Biochemist: The target is the AMMECR1 domain of protein CA_C1420 from Clostridium acetobutylicum.

Target sequence: QEKDPYVKLARESLTQYLTTGEAIEEIPDYVTEEMRDLKRGVFVSLKKFGDLRGCIGTIFPVTDNIAEEIIRNAIEAGLNDPRFYEVGKDELVDIDFSVDVLDEPESATREELDPKKYGVIVTHGRKKGLLLPNLEGVNTVEEQLEIALEKADIDSHEDYTIEKFMVTRHKES

Starting minibinder: RRRRFELLLRLIRAYLAELRRNGIRASIEVDGDDIVITINGRRFTLRDLSFFGFGENHYIAPER

Predicted structure:
């Protein structure tokens, strides 16, 4: 249940913060080289008895690597999701953790997209819009791109580039 | 542009429906181009729920 280092770190991060008031500072030995070396967007999701209890992530990473991103976002998901009251330390036993890692985006043409498999990033200058894969109500590439462009405030007269990415999910089970 | 806005609204409504299925009170009010979303009694603008939830580079998403 706690063998996956991604979710193990997420649980330890929130647990330490709830019990001590301090975030993890020394990265545990079980953290892999990938987690120490790669910079990725990360979402930490908390479920209680199968229901959403909190979910906060960063699309573009704000820390130096996946491990630090997990440490930060686990605390955010537990304490700073405005849809929910803060997680209490007594709740942790009833919570299942998962960690989603946004893989490195790569350039794509429209023909290479699939709204169920890939998320997209559209860019015009400083304007960026992202849409995650497999969203309810987003069934075609055209819908996916149009929503991403609207979120980015990219006008119909503006050229833009497209990147695609996958999301890798790590679950406690 | 109006088609893009309508597609965005459809996505938001799907998101709010998922929240309701999870026991979360959620509603939307649309007045022209102005959108106000209420989740568990707290009011959010579209900008609050986009890439910058209640902080820079935060993204509040349904678990799916």
């Amino acid at each position: 249940q706690e063998k996956d280092p991604y979710v193990k770190l997420a649980r330890e991060s929130l647990t330490q913060y709830l019990t001590t008031g301090e975030a993890i500072e020394e990265i545990p030995d079980y953290v892999t080289e990938e987690m120490r070396d790669l910079k990725r967007g990360v979402f930490v999701s908390l479920k209680k008895f199968g229901d959403l209890r909190g979910c906060i992530g960063t699309i573009f990473p704000v820390t130096d690597n996946i491990a630090e991103e997990i440490i930060r976002n686990a605390i955010e998901a537990g304490l700073n999701d405005p849809r929910f009251y803060e997680v209490g330390k007594d709740e942790l036993v009833d919570i299942d953790f998962s960690v989603d890692v946004l893989d490195e985006p790569e350039s794509a043409t429209r023909e290479e997209l699939d709204p169920k498999k890939y998320g997209v990033i559209v860019t015009h200058g400083r304007k960026k819009g992202l849409l995650l894969p497999n969203l309810e109500g987003v069934n075609t590439v055209e819908e996916q791109l149009e929503i991403a462009l609207e979120k980015a405030d990219i006008d119909s007269h503006e050229d833009y580039t497209i990147e695609k990415f996958m999301v890798t999910r790590h679950k406690e089970s | 542009r109006r088609r893009r806005f309508e597609l965005l609204l459809r996505l938001i409504r799907a998101y709010l429906a998922e929240l309701r299925r999870n026991g979360i009170r959620a509603s939307i009010e649309v007045d022209g181009d102005d959108i106000v979303i209420t989740i568990n009694g707290r009011r959010f603008t579209l900008r609050d729920l986009s890439f910058f939830g209640f902080g820079e580079n935060h993204y509040i998403a349904p678990e799916r």

Structural biologist: All structures and binding effects here are predicted rather than measured, and may be mistaken.

Biochemist: The first design has L7H and I24F. Binder L7 rests against target E143 and I147, and I24 against target F84. Is this predicted to be the better binder?

Structural biologist: No, predicted worse, so the starting design remains the parent sequence. No reliable pose emerges, leaving no contacts to explain why.

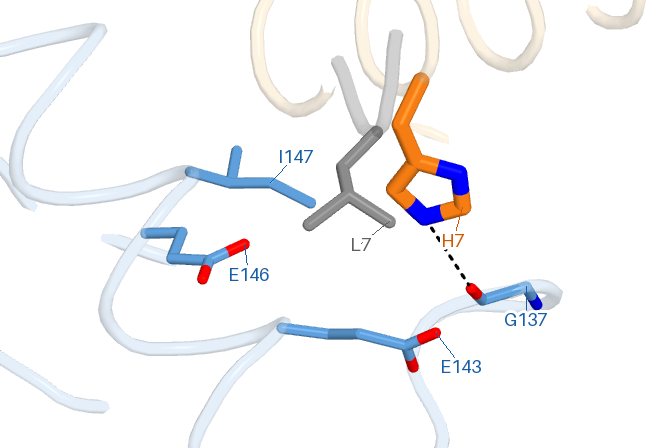
L7H near target E143 and I147, with the old side chain gray, the new orange and target residues blue. Only one of the repeated predictions is pictured each time, with dashes for its possible hydrogen bonds; some don't hold up in repeat predictions, and the text doesn't count them.

Biochemist: Binder G53 has no steady contact, N57 grazes target residues 57–60, and Y59 lies against target F43 and L132. Up, down or flat after G53P, N57D and Y59F?

Structural biologist: Predicted flat, so none is kept. The binder shifts, with D57 forming a salt bridge to target K47 and F59 moving to target P82 and R83. Losses elsewhere may offset this.

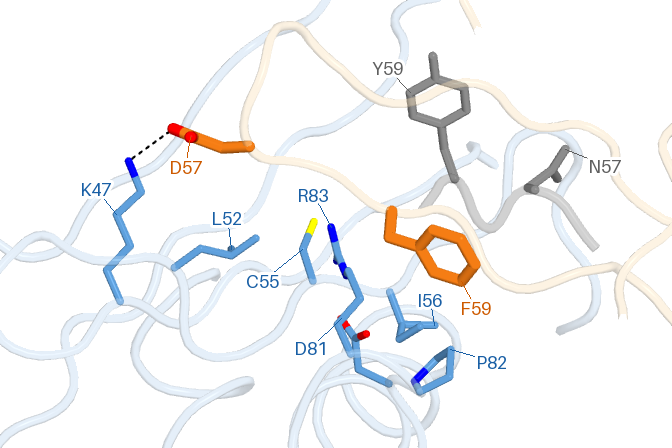
Y59F and N57D near target K47, P82 and R83, with the old binder overlaid on the new pose.

Biochemist: Does Y59F with A61P and E63D sacrifice binding strength? Binder A61 brushes target F43, and E63 pairs with target R169.

Structural biologist: No, predicted strength is preserved, and the parent sequence stays. The salt bridge goes, but F59 and P61 settle against target R169, perhaps compensating.

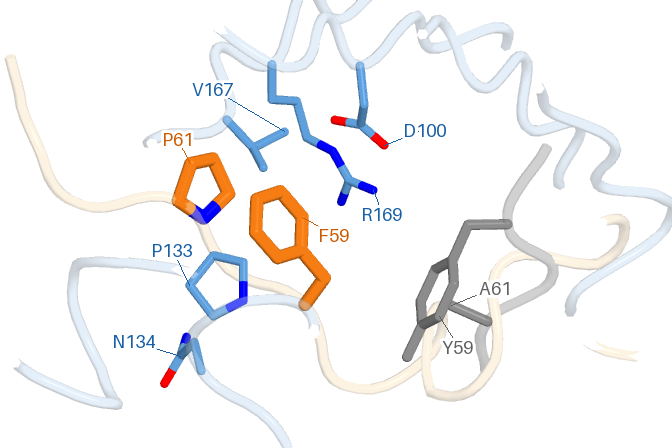
Y59F and A61P near target V167 and R169, with the old binder overlaid on the new pose.

Biochemist: Suppose Y59F comes with F5L and L46R. Binder F5 skims target E150, and L46 has no steady partner. Would binding be poorer?

Structural biologist: No, predicted better, and this becomes the parent sequence. R46 pairs with target E150. In a shifted pose, F59 meets target I56, P82 and R83, with backbone hydrogen bonds to C55 and G57. Since Y59F brings no gain in the earlier combinations, the new charge pair may matter, though no mutation is isolated.

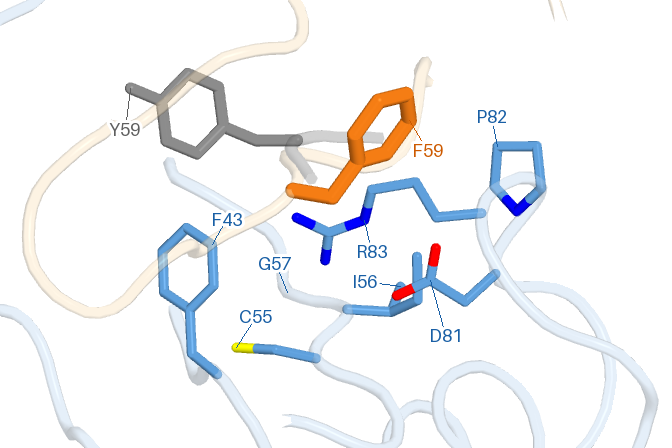
Y59F near target C55, I56, G57, P82 and R83.

Biochemist: Is L5F, V36T, E56D and F59Y predicted to bind better? Besides reversing two mutations, it alters binder V36, which lacks steady contacts, and E56, which bridges target K47 and R169.

Structural biologist: No, predicted comparable, and not kept. The shorter D56 reaches only target R169, while Y59 retains target C55, I56 and P82, apparently enough.

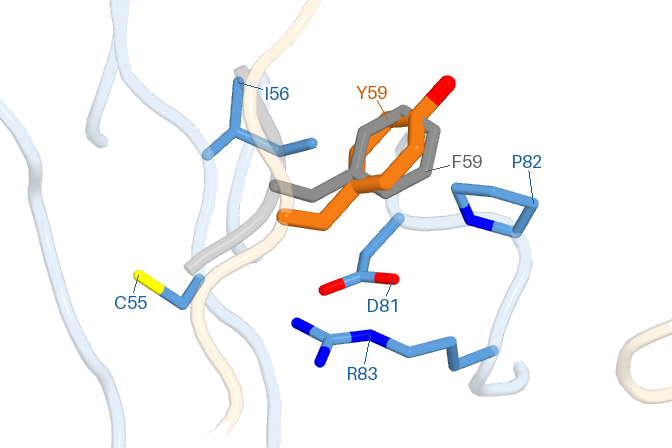
F59Y near target C55, I56 and P82.

Biochemist: Binder R4 pairs with target E146, L49 grazes target K151, and F54 contacts target L135 and K151. Up, down or flat after R4E, L49Q and F54Q?

Structural biologist: Flat in the prediction, so the parent sequence stands. E4 faces the like charge of target E146, but hydrogen bonds to S156. Both glutamines bond to target backbone, Q49 at I59 and F60 and Q54 at L132, possibly balancing the repulsion.

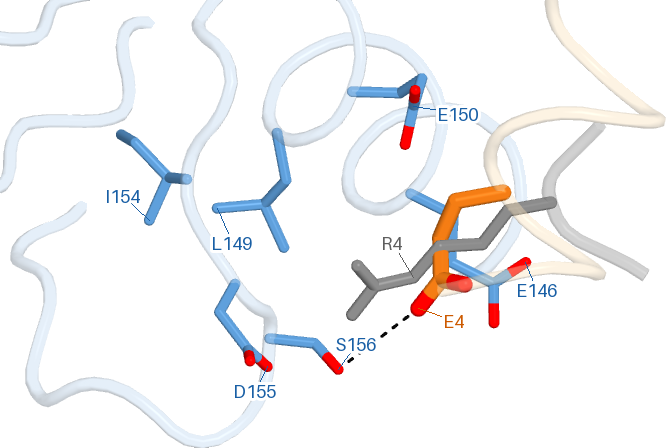
R4E near target E146, E150 and S156.

Biochemist: Do L5Y, L11Y, N22R and I60L sacrifice strength? Binder L5 skims target E150, L11 sits on target L135 and I147, N22 on target D51, and I60 on target F43 and I59.

Structural biologist: Yes, predicted strength falls, and they are dropped. The pose changes: Y11 trades target L135 for V138, and L60 moves to target residues 81–83. Disturbing two hydrophobic contacts is a plausible cause.

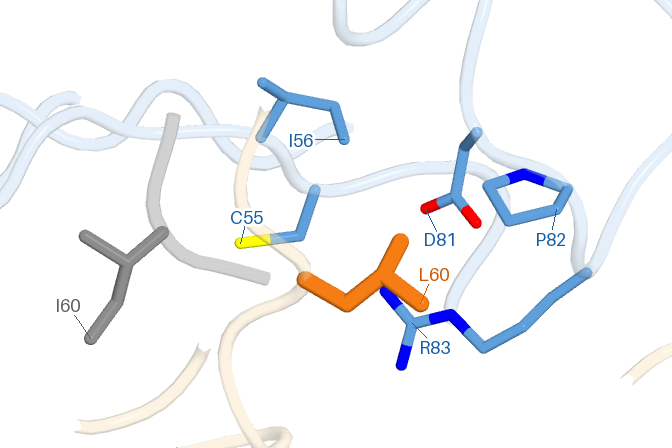
I60L near target D81, P82 and R83, with the old binder overlaid on the new pose.

Biochemist: Suppose R3Y, L49Q, E56Y and I60L are present. Binder R3 has no steady contact, while E56 holds its two salt bridges. Would this be a poorer binder?

Structural biologist: Probably, by the prediction, so it is set aside. The binder shifts, taking Y56 to target L131, L135 and K151, and L60 to target L52. Q49 makes its hydrogen bonds again, but they may not repay the lost charge pairs.

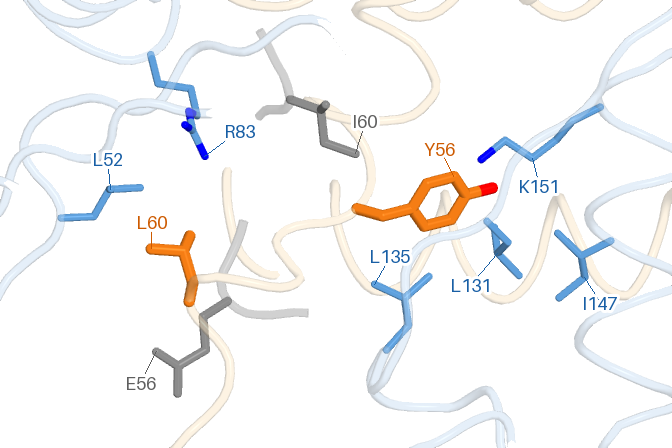
E56Y and I60L near target L52, L131 and K151, with the old binder overlaid on the new pose.

Biochemist: Binder N22 touches target D51, and R46 pairs with target E150. Is N22Y with R46K predicted to be better?

Structural biologist: No, predicted comparable, and neither is kept. Y22 adds target L52, and K46 bridges target E150 and D153. Either positive side chain seems to suit this acidic patch.

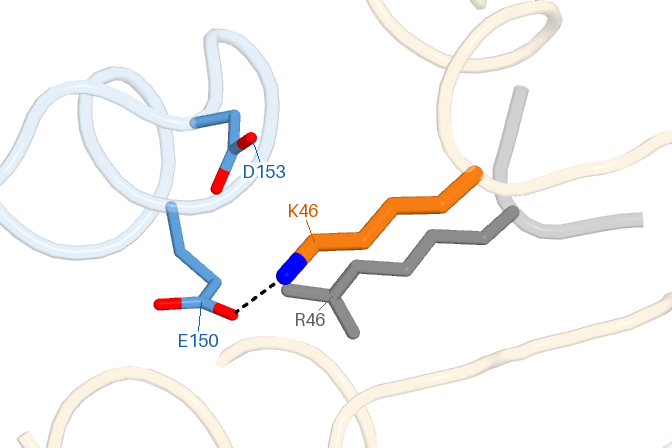
R46K near target E150 and D153.

Biochemist: Up, down or flat after R4L, Y15D, S50L and E56Q? Binder R4 and E56 make their salt bridges, Y15 hydrogen bonds to target R83, and S50 has no steady partner.

Structural biologist: Predicted down, so the parent sequence stays. L4 still lies against target E146, but D15 loses contact and Q56 only brushes target D100 and R169. Since the R4E design holds up, neutralizing position 56 is a reasonable suspect.

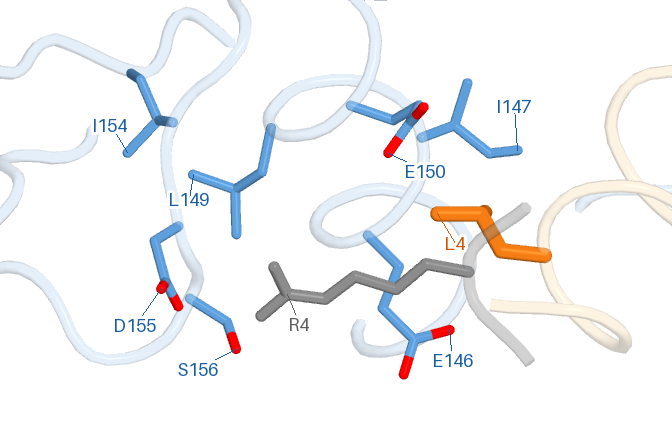
R4L near target E146, I147 and E150.

Biochemist: Do L5I, R42K and N57D sacrifice strength? Binder L5 grazes target E150, R42 touches target P82, and N57 contacts target L52 and R83.

Structural biologist: No, computed strength holds, though they are not adopted. I5 and K42 keep the same partners. D57 bridges target K47 and R169 but nears the negative D100, which may cancel the benefit.

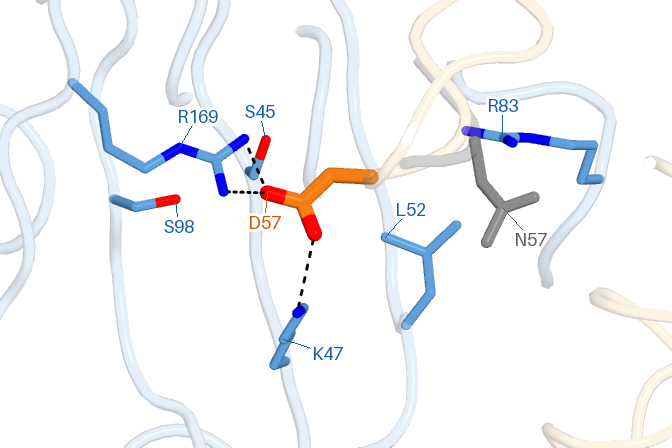
N57D near target S45, K47 and R169.

Biochemist: Suppose the mutations are L7R, L8I, R46H and I60F. Binder L7 lies on target E143 and I147, L8 and R46 meet target E150, and I60 meets target F43 and I59. A poorer binder?

Structural biologist: Yes, predicted poorer, and discarded. R7 gains salt bridges to target E143 and E146, but the pose moves and binder R4 loses its own. H46 only hydrogen bonds to target E150, and F60 relocates to target G57 and R83. The new pairs may not cover what is displaced.

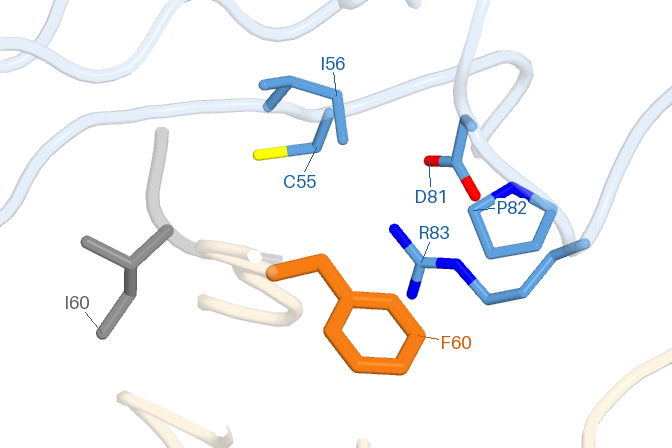
I60F near target I56 and R83, with the old binder overlaid on the new pose.

Biochemist: Is A14L, G53P, G55R and N57D predicted to bind better? Binder A14 lacks steady contacts, both glycines skim target L135, and N57 touches target L52 and R83.

Structural biologist: Yes, predicted better, and all four enter the parent sequence. L14 reaches target E136, and P53 rests on target F43 and L132. R55 lies along target L132 and L135 and bonds to the P133 backbone, despite the nearby positive R169. D57 engages target S45 and R169. Replacing glycines may stiffen the loop while covering hydrophobic surface, but the credit belongs to the group.

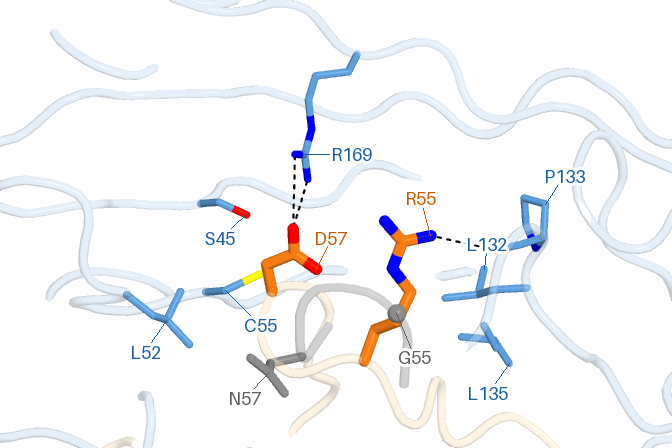
N57D and G55R near target S45, L132, P133 and R169.

Biochemist: Up, down or flat after R1K, L7F, R10Q and L11K? Binder R1 has no steady contact, L7 and L11 share target I147, and R10 bonds to target G137 and E143.

Structural biologist: Predicted far down, and none is kept. There is no dependable pose to inspect, though putting lysine on a hydrophobic patch could be costly.

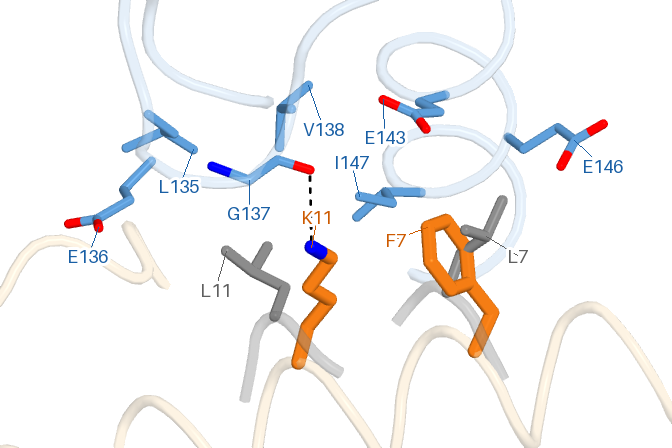
L11K and L7F near target L135, E143 and I147.

Biochemist: Do L5I, E56G and H58R sacrifice strength? Binder L5 still grazes target E150, E56 now contacts target L52 and R83, and H58 sits on target F43 and L132, hydrogen bonding to D100.

Structural biologist: Yes, modelled strength drops, so the parent sequence stays. In a shifted pose, G56 hardly reaches the target, and R58 lands beside target K47 and R169, where repulsion is likely.

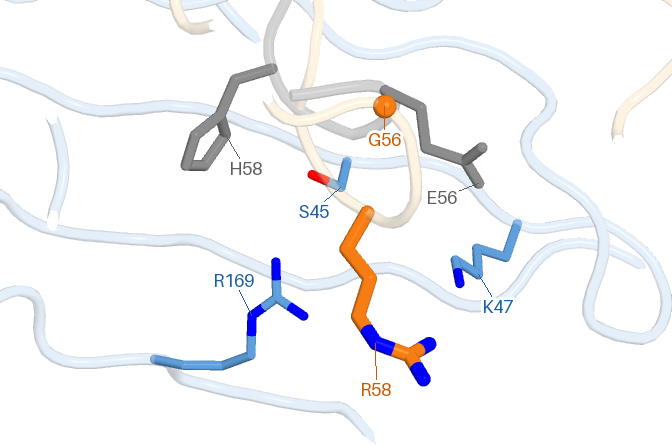
H58R and E56G near target S45, K47 and R169, with the old binder overlaid on the new pose.

Biochemist: Suppose S50P, F51N, R55G and H58E are present. Binder S50 bonds to target L130, F51 rests on target F60, K128 and L130, and R55 and H58 share target L132. Would binding be poorer?

Structural biologist: No, predicted about as good, though not adopted. P50, N51 and G55 make only glancing contacts, while E58 pairs with target R83, perhaps making up the difference.

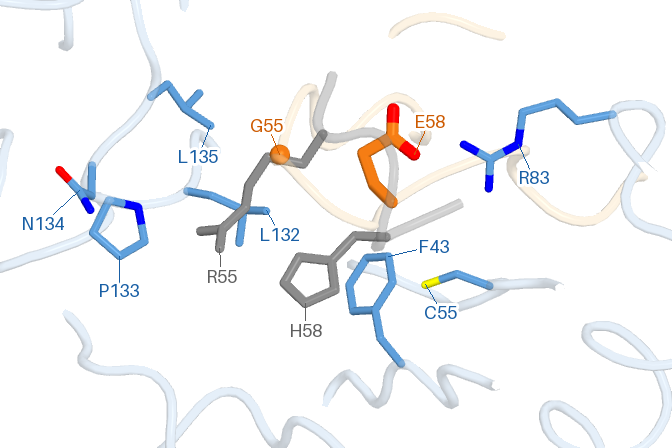
H58E and R55G near target R83, L132 and L135.

Biochemist: Binder E18 has no steady contact, and S50 bonds backbone to backbone with target L130. Is E18R with S50P predicted to be the better binder?

Structural biologist: Yes, predicted far better, and both are kept. R18 forms a salt bridge with target E136, while P50 preserves the backbone bond. The charge reversal is the likelier cause, although proline may also steady the loop.

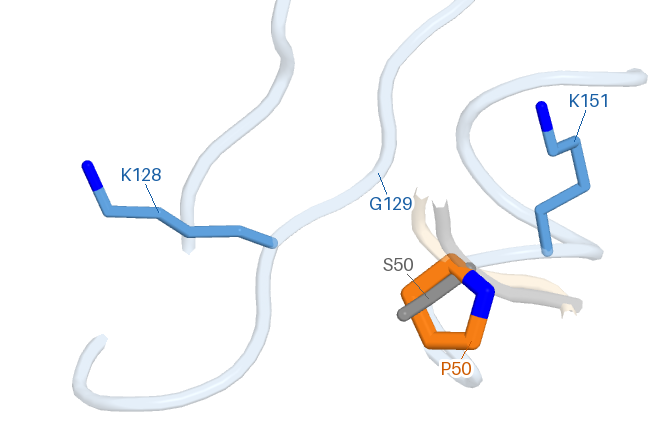
S50P near target K128, G129 and K151.

Biochemist: Which design is best overall?

Structural biologist: That one, predicted to bind far better than the start. It carries F5L, A14L, E18R, L46R, S50P, G53P, G55R, N57D and Y59F.

Final sequence: RRRRLELLLRLIRLYLARLRRNGIRASIEVDGDDIVITINGRRFTRRDLPFFPFREDHFIAPER

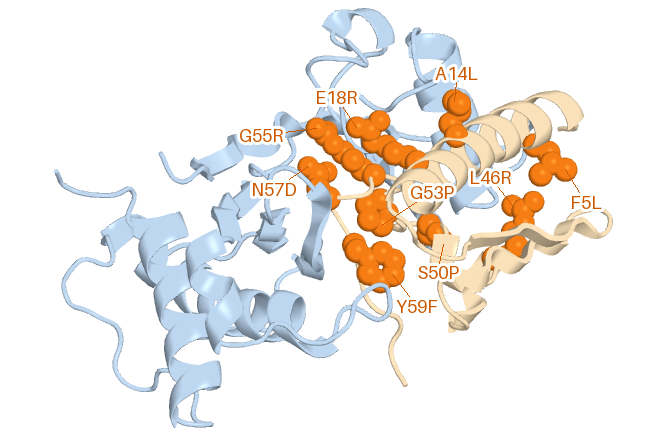
The final complex, with the target pale blue, the binder pale orange and side chains that differ from the start as orange spheres.

Biochemist: So what does this target want from a binder?

Structural biologist: The predictions favor positive side chains facing its acidic surface: binder R18 at target E136, and arginine or lysine at 46 by target E150. Binder R4 and R10 add salt bridges that seem more dispensable. Leucines at binder 7 and 11 cover target I147.

In the binder's loop, they favor prolines at 50 and 53, R55 along target L132, an acid at 56 or 57 near target R169, an aromatic ring at 59 by target P82, and I60 against target F43 and I59. They disfavor designs with aromatic or charged replacements at binder 7 or 11, no acid at 56, arginine at 58, or leucine or phenylalanine at 60. These mutations all come in groups, so each preference remains an inference.